User: One tyrosine on a strand of my target has the binder's loops and strands gathered around it. The target is a tRNA intron endonuclease catalytic domain-containing protein from Ignisphaera aggregans, and the design is a 74-residue minibinder.

Target: MSNAIVKYINGKAYAIHVPQSIIEKYGLIEGKEVPLPILFHLVYTCKAELYNEKGDRMSFEDLVKSVEDADIFSAFVVLHDLTKRGKKVSIGENNNELLLIDEKTKVYVLDEDSYISAEDLYMLVDKAIKQENRLIIAVVDVNGEITYYEVNKMDFPKIERR

Starting binder: MSDDDIRFLDPDDEPVDEVQLPADSDEITIARRRPDGGVDVFYLRKPVDDVRREGVVASSVRDFVEMLARGEVQ

How does the binder sit?

Model: That tyrosine is the target's Y149. The binder's third strand pairs with the target backbone from E150 to F156, a long loop follows the surface, and a helix rests near the target's F73 and F76. Every structure and outcome here comes from prediction, and nothing is measured. Each round makes substitutions in the baseline, the best binder so far.

User: True or false: V19L+P47K+V57T+F64N is predicted to outperform the baseline.

Model: False, it is predicted to underperform. The binder's K47 forms a salt bridge with the target's E150 but loses the proline's contacts with I136 and Y149. In the helix, N64 gives up the phenylalanine's hold on the target's V77, N143 and G144, and the pose shifts. Lost hydrophobic contact may be the cost, though no substitution is isolated.

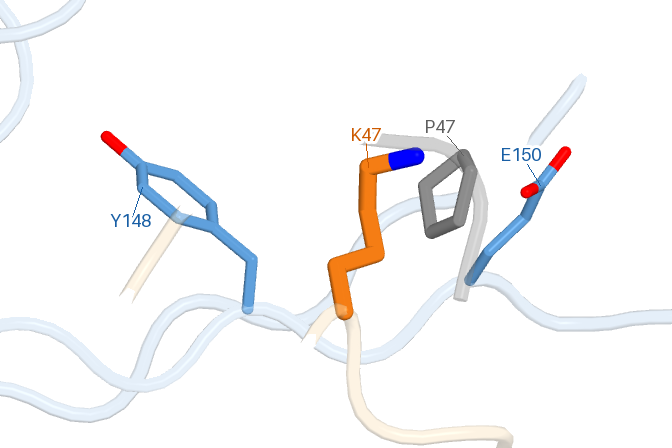
P47K near the target's Y148 and E150, with the old binder laid onto the new pose, the old side chain gray, the new one orange and target residues blue. Throughout, dashed lines are the polar contacts of just the one model drawn; the text follows the consensus of the predictions, so the two can differ.

User: Does D49T+A58N+V61A+E66P strengthen predicted binding?

Model: No, predicted binding gets much weaker, and no reliable pose emerges. Alanine would shrink the binder's V61, which lies against the target's F73 and V140, and proline at 66 could disrupt the helix. Either is plausible, but the changes can't be separated.

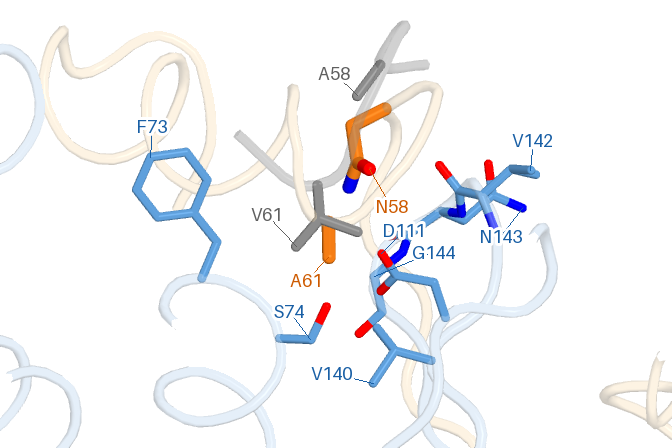
V61A and A58N with target residues including F73, V140 and N143.

User: Could L68V boost the computed affinity?

Model: No, it likely reduces it. The helix's L68 reaches the target's Y44 and F76, while valine reaches only Y44. The binder's P47 also loses several contacts. Valine is shorter and less suited to helices, and either may matter.

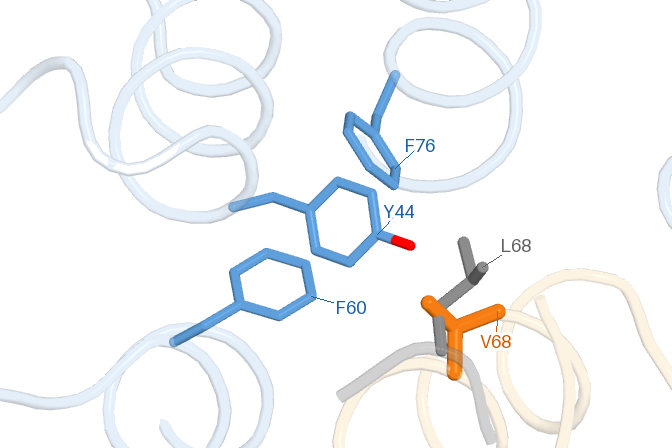
L68V beside the target's Y44, F60 and F76.

User: Say whether A58Y raises predicted binding.

Model: It doesn't; it lowers it. This loop position keeps its backbone hydrogen bond to the target's N143, and the ring adds contact with V142. However, the binder's P47 loses the target's I136, Y149 and E150, so the extra bulk may unsettle the loop.

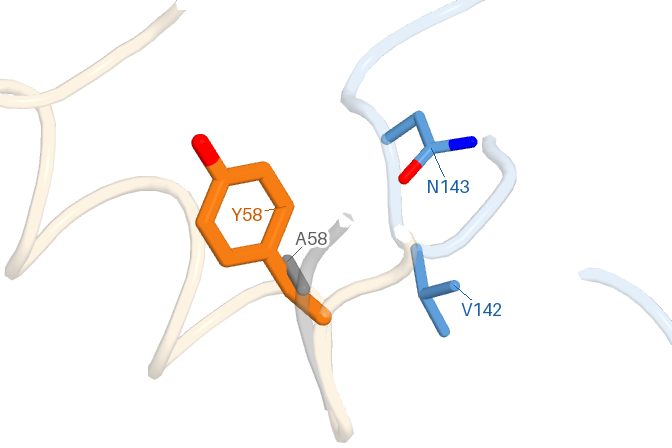
A58Y next to the target's V142 and N143.

User: True or false: L44H would beat the baseline in the predictions.

Model: False, it would fall far behind, with no dependable model of the complex. The binder's L44 extends from the paired strand onto the target's Y149 and V151. A polar, rigid histidine probably fits that hydrophobic patch poorly.

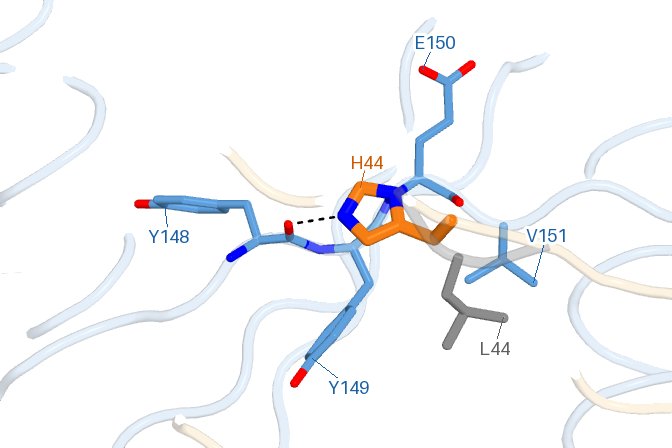
L44H alongside the target's Y148, Y149, E150 and V151.

User: Does D50Y strengthen modelled binding?

Model: No, modelled binding stays about the same. The loop's D50 touches the target's T147 and hydrogen bonds to the backbone of Y148, whereas tyrosine only grazes that area. New contacts from the binder's I6 to the target's E119 and Y122 may compensate.

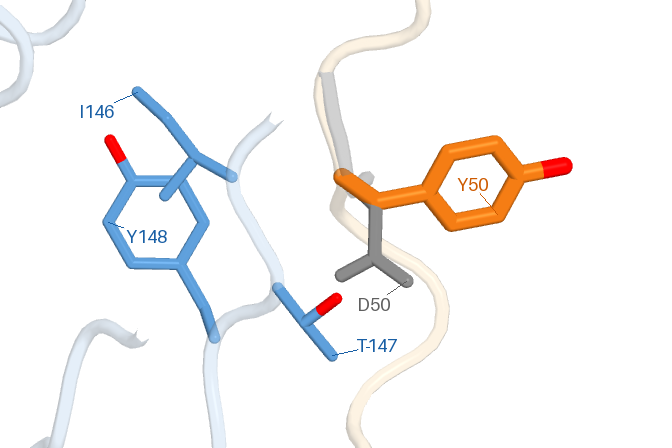
D50Y near the target's I146, T147 and Y148.

User: Could V48A improve the expected affinity?

Model: No, it likely stays level. The loop's V48 rests against the target's R85 and Y148, and alanine makes no lasting contact. Valine seems to contribute little, or gains elsewhere, again involving the binder's I6, offset its loss.

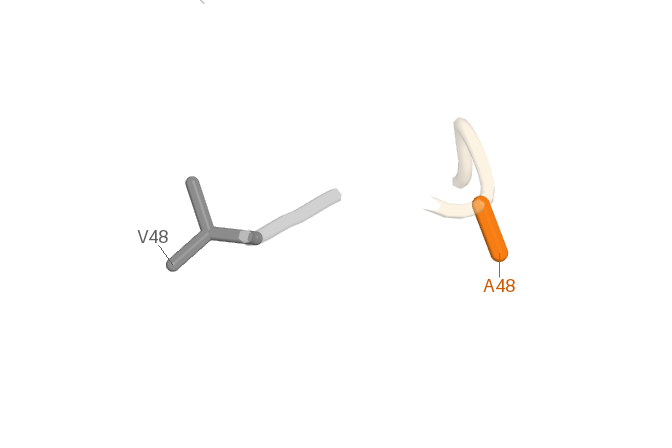
V48A with the old binder laid onto the new pose and no target residue close enough to draw.

User: Say whether A23G+R34K+F42D+R45Q raises computed binding.

Model: It doesn't; it lowers it. On the binder's third strand, F42 fills a pocket formed by the target's L121, Y122, V125, V151 and K153. Aspartate, small and charged, largely vacates it. The binder's K34 also loses the salt bridge to the target's D155, and Q45 loses the backbone pairing with E150, so several causes are possible.

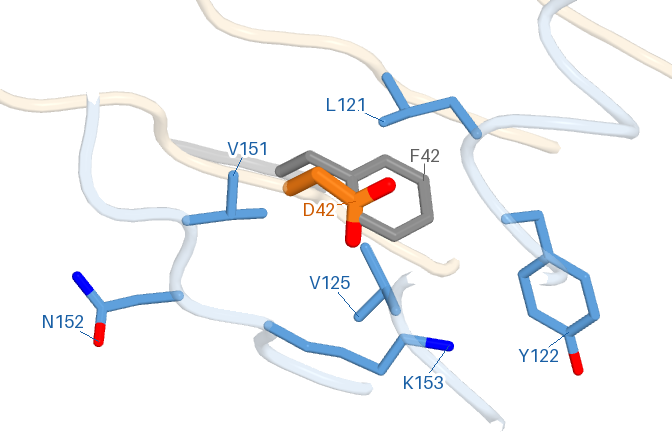
F42D among target residues including L121, Y122, V125 and V151.

User: True or false: A58D is predicted to outperform the baseline.

Model: False, it is predicted to underperform. Aspartate forms a salt bridge with the target's K84, but the backbone bond to N143 disappears and the pose shifts. With tyrosine also faring worse, this position seems to suit a small, neutral residue.

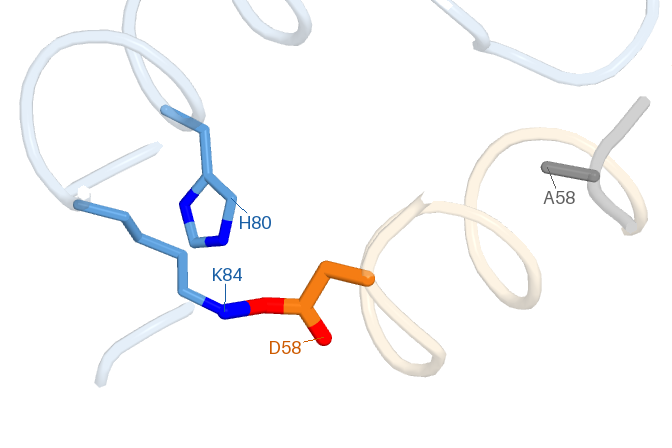
A58D near the target's H80 and K84, with the old binder laid onto the new pose.

User: Does Q20I+D49A+F64L+L68Q strengthen predicted binding?

Model: No, predicted binding gets far weaker. The binder's I20 can't make glutamine's hydrogen bond to the backbone of the target's E112, though A49 keeps its backbone bond to R85. In the helix, L64 retains only the target's N143, and Q68 only Y44. Poorer helix packing is a reasonable but unproven explanation.

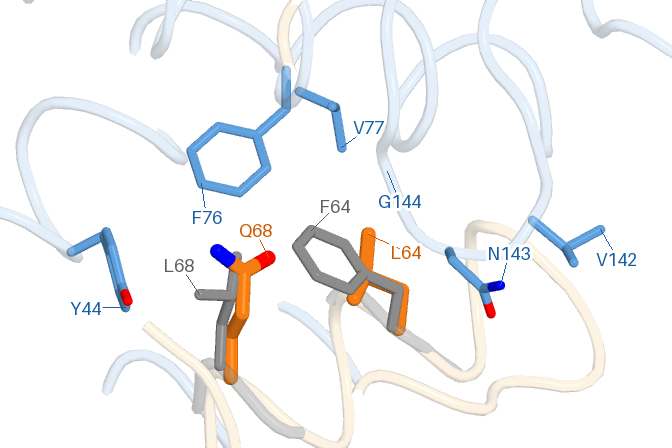
F64L and L68Q with target residues including Y44, F76, V77 and N143.

User: Could F64T boost the modelled affinity?

Model: No, it likely cuts it sharply, and the binder finds no convincing placement. This substitution isolates the binder's F64, whose ring spans the target's V77, N143 and G144. A large hydrophobic face appears important here, consistent with the setbacks in the variants carrying asparagine or leucine.

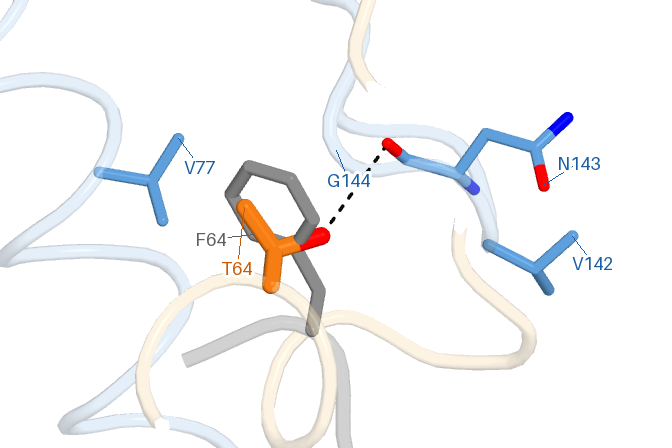
F64T beside the target's V77, V142, N143 and G144.

User: Say whether F42L raises predicted binding.

Model: It does, and this variant becomes the baseline. Leucine touches the same target residues as phenylalanine: L121, Y122, V125, V151 and K153. The backbone at the binder's R32 and D40 now hydrogen bonds to the target's Y122. The smaller side chain may let those strands settle closer while still filling the pocket.

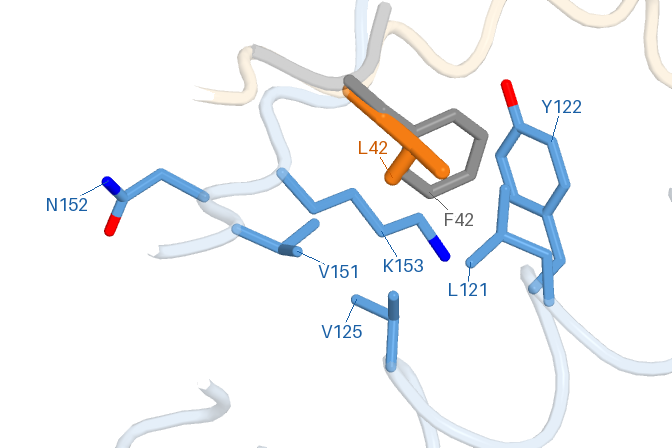
F42L among target residues including L121, Y122, V125 and V151.

User: True or false: V48I would outperform this baseline in the predictions.

Model: True, it would, and it is carried forward. Like valine, isoleucine lies against the target's R85 and Y148, and its extra carbon may cover them better. That gain would have to be subtle in origin, since alanine here ties with valine. The binder's L68 also loses the target's F76, so that contact seems dispensable.

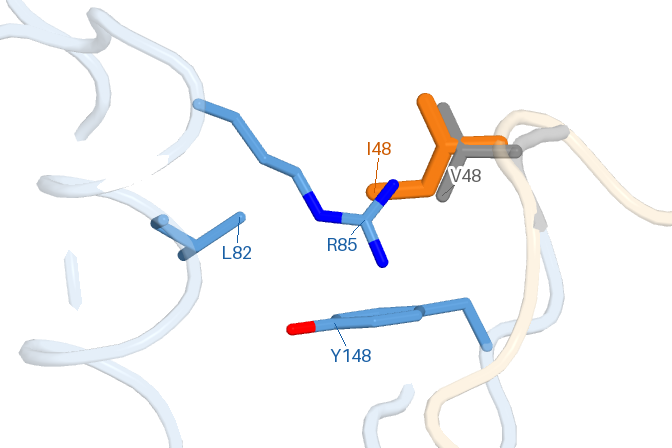
V48I next to the target's L82, R85 and Y148.

User: Does A23L strengthen computed binding?

Model: No, computed binding stays about the same. In the baseline, this loop alanine only brushes the target's T147 and Y149. Leucine reaches E112, V139 and T147, but the added contact brings no clear benefit.

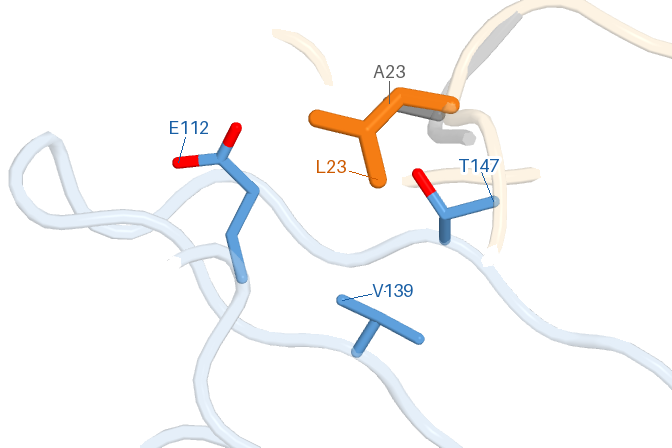
A23L beside the target's E112, V139 and T147.

User: Could Q20Y+P22M+R45L+I48Q boost the expected affinity?

Model: No, it likely reduces it greatly. The binder's Y20 trades hydrogen bonds with the target's E112 and Y115 for one with D113, M22 adds contact with E112, and L45 keeps its strand pairing. Polar Q48 lets go of the target's R85 and Y148, and the binder's L42 loses the target's V151. These losses may outweigh the gains, but no single substitution can be blamed.

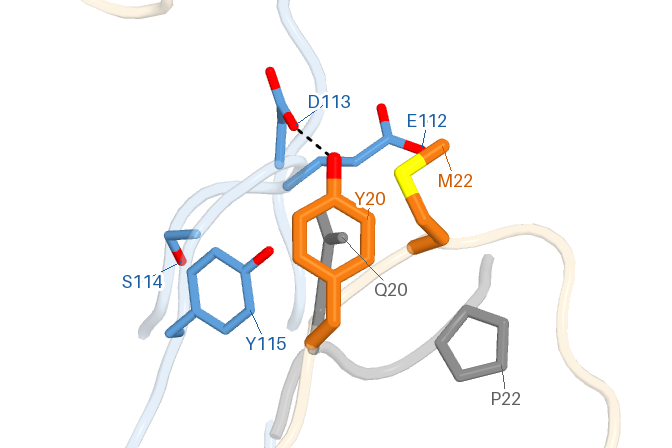
Q20Y and P22M along the target's E112, D113, S114 and Y115.

User: Say whether L42K raises modelled binding.

Model: It doesn't; it lowers it steeply. Lysine loses the target's L121 and V151 and brings a positive charge close to K153. The binder's I30 and R32 also lose their backbone bonds to the target's Y122. Charge repulsion beside a poorly filled hydrophobic pocket is the likely problem.

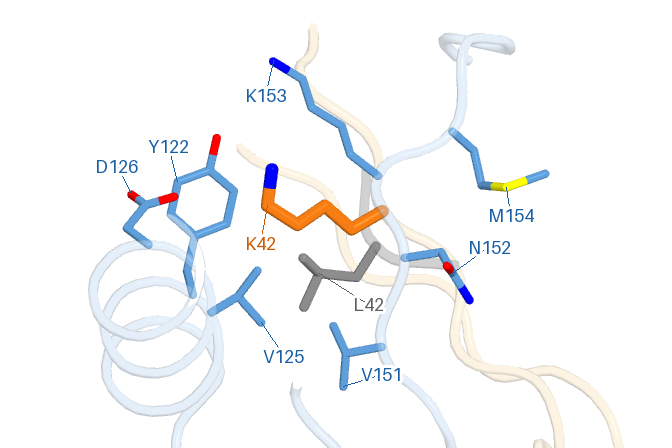
L42K with target residues including Y122, V125, V151 and K153.

User: True or false: L42V is predicted to beat the baseline.

Model: False, it is predicted to do worse. Valine keeps only the target's Y122 from the pocket that leucine fills. Hydrophobicity alone seems insufficient: valine is probably too short, and phenylalanine bulkier than ideal.

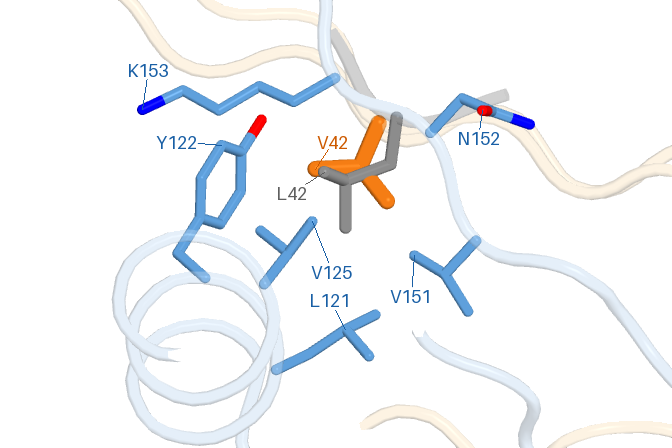
L42V among target residues including L121, Y122, V125 and V151.

User: Does V39L strengthen predicted binding?

Model: No, predicted binding stays about the same. This strand position pairs with the target's F156 through the backbone, which either residue can do.

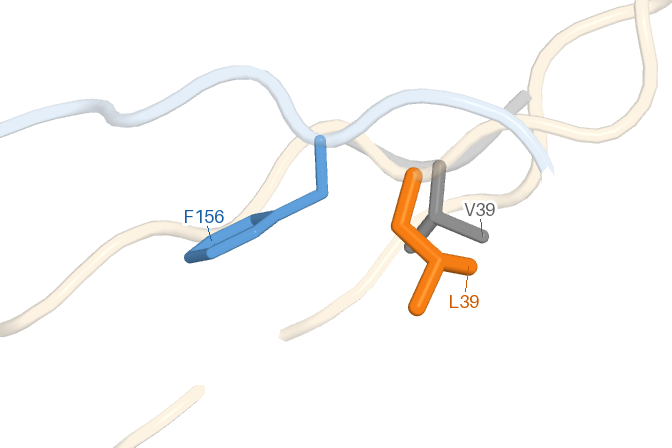
V39L beside the target's F156.

User: Could R7V+D10G+A23L+V39L boost the computed affinity?

Model: Yes, it likely does, and all four are kept. The binder's L23 touches the target's E112, V139 and D141 and makes a backbone bond to T147, while L39 pairs as before. Positions 7 and 10 have no stable target contact before or after, but the binder's F8 now rests against the target's A118, E119 and Y122. Since A23L and V39L are each neutral alone, the other two may help position F8, although the gain belongs to the combination.

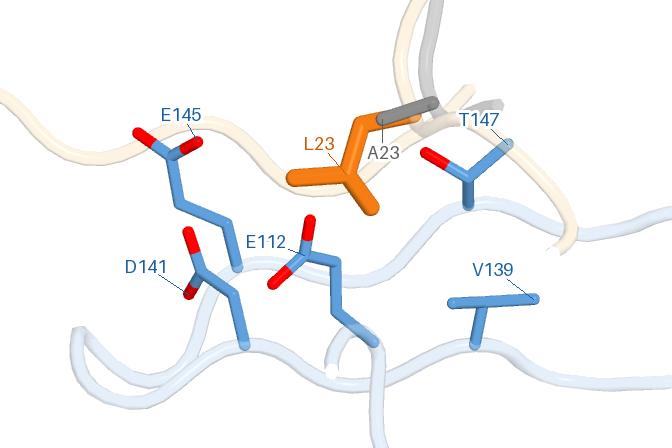
A23L with target residues including E112, V139, D141 and T147.

User: Which design comes out best overall?

Model: The one carrying R7V+D10G+A23L+V39L+F42L+V48I, which is predicted to bind far better than the starting binder, with a confidently modelled interface.

Final binder: MSDDDIVFLGPDDEPVDEVQLPLDSDEITIARRRPDGGLDVLYLRKPIDDVRREGVVASSVRDFVEMLARGEVQ

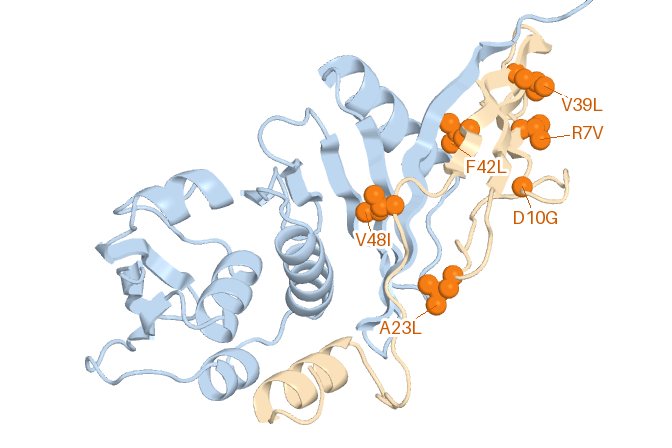
The whole final complex, with the target pale blue, the binder pale orange and side chains that differ from the start shown as orange spheres.

User: So what does this target want from a binder?

Model: The predictions favor a strand paired along the target's E150 to F156, with well-fitted hydrophobic side chains. At binder position 42, leucine does best of those tried in the pocket around the target's L121, Y122, V125 and V151. Leucine at 44 covers the target's Y149 and V151, and isoleucine at 48 suits R85 and Y148. In the binder's helix, the predictions favor phenylalanine at 64, against the target's V77, N143 and G144, and leucine at 68, against Y44. They also favor keeping alanine at 58, whose backbone bonds to the target's N143. Binder positions 23, 39 and 50 tolerate the single substitutions tried.

The predictions argue against a charged or short side chain at binder position 42, histidine at 44, a small polar residue at 64, valine at 68, and bulk or negative charge at 58. New salt bridges are no guarantee either: those to the target's E150 and K84 both come with shifted poses and weaker predicted binding.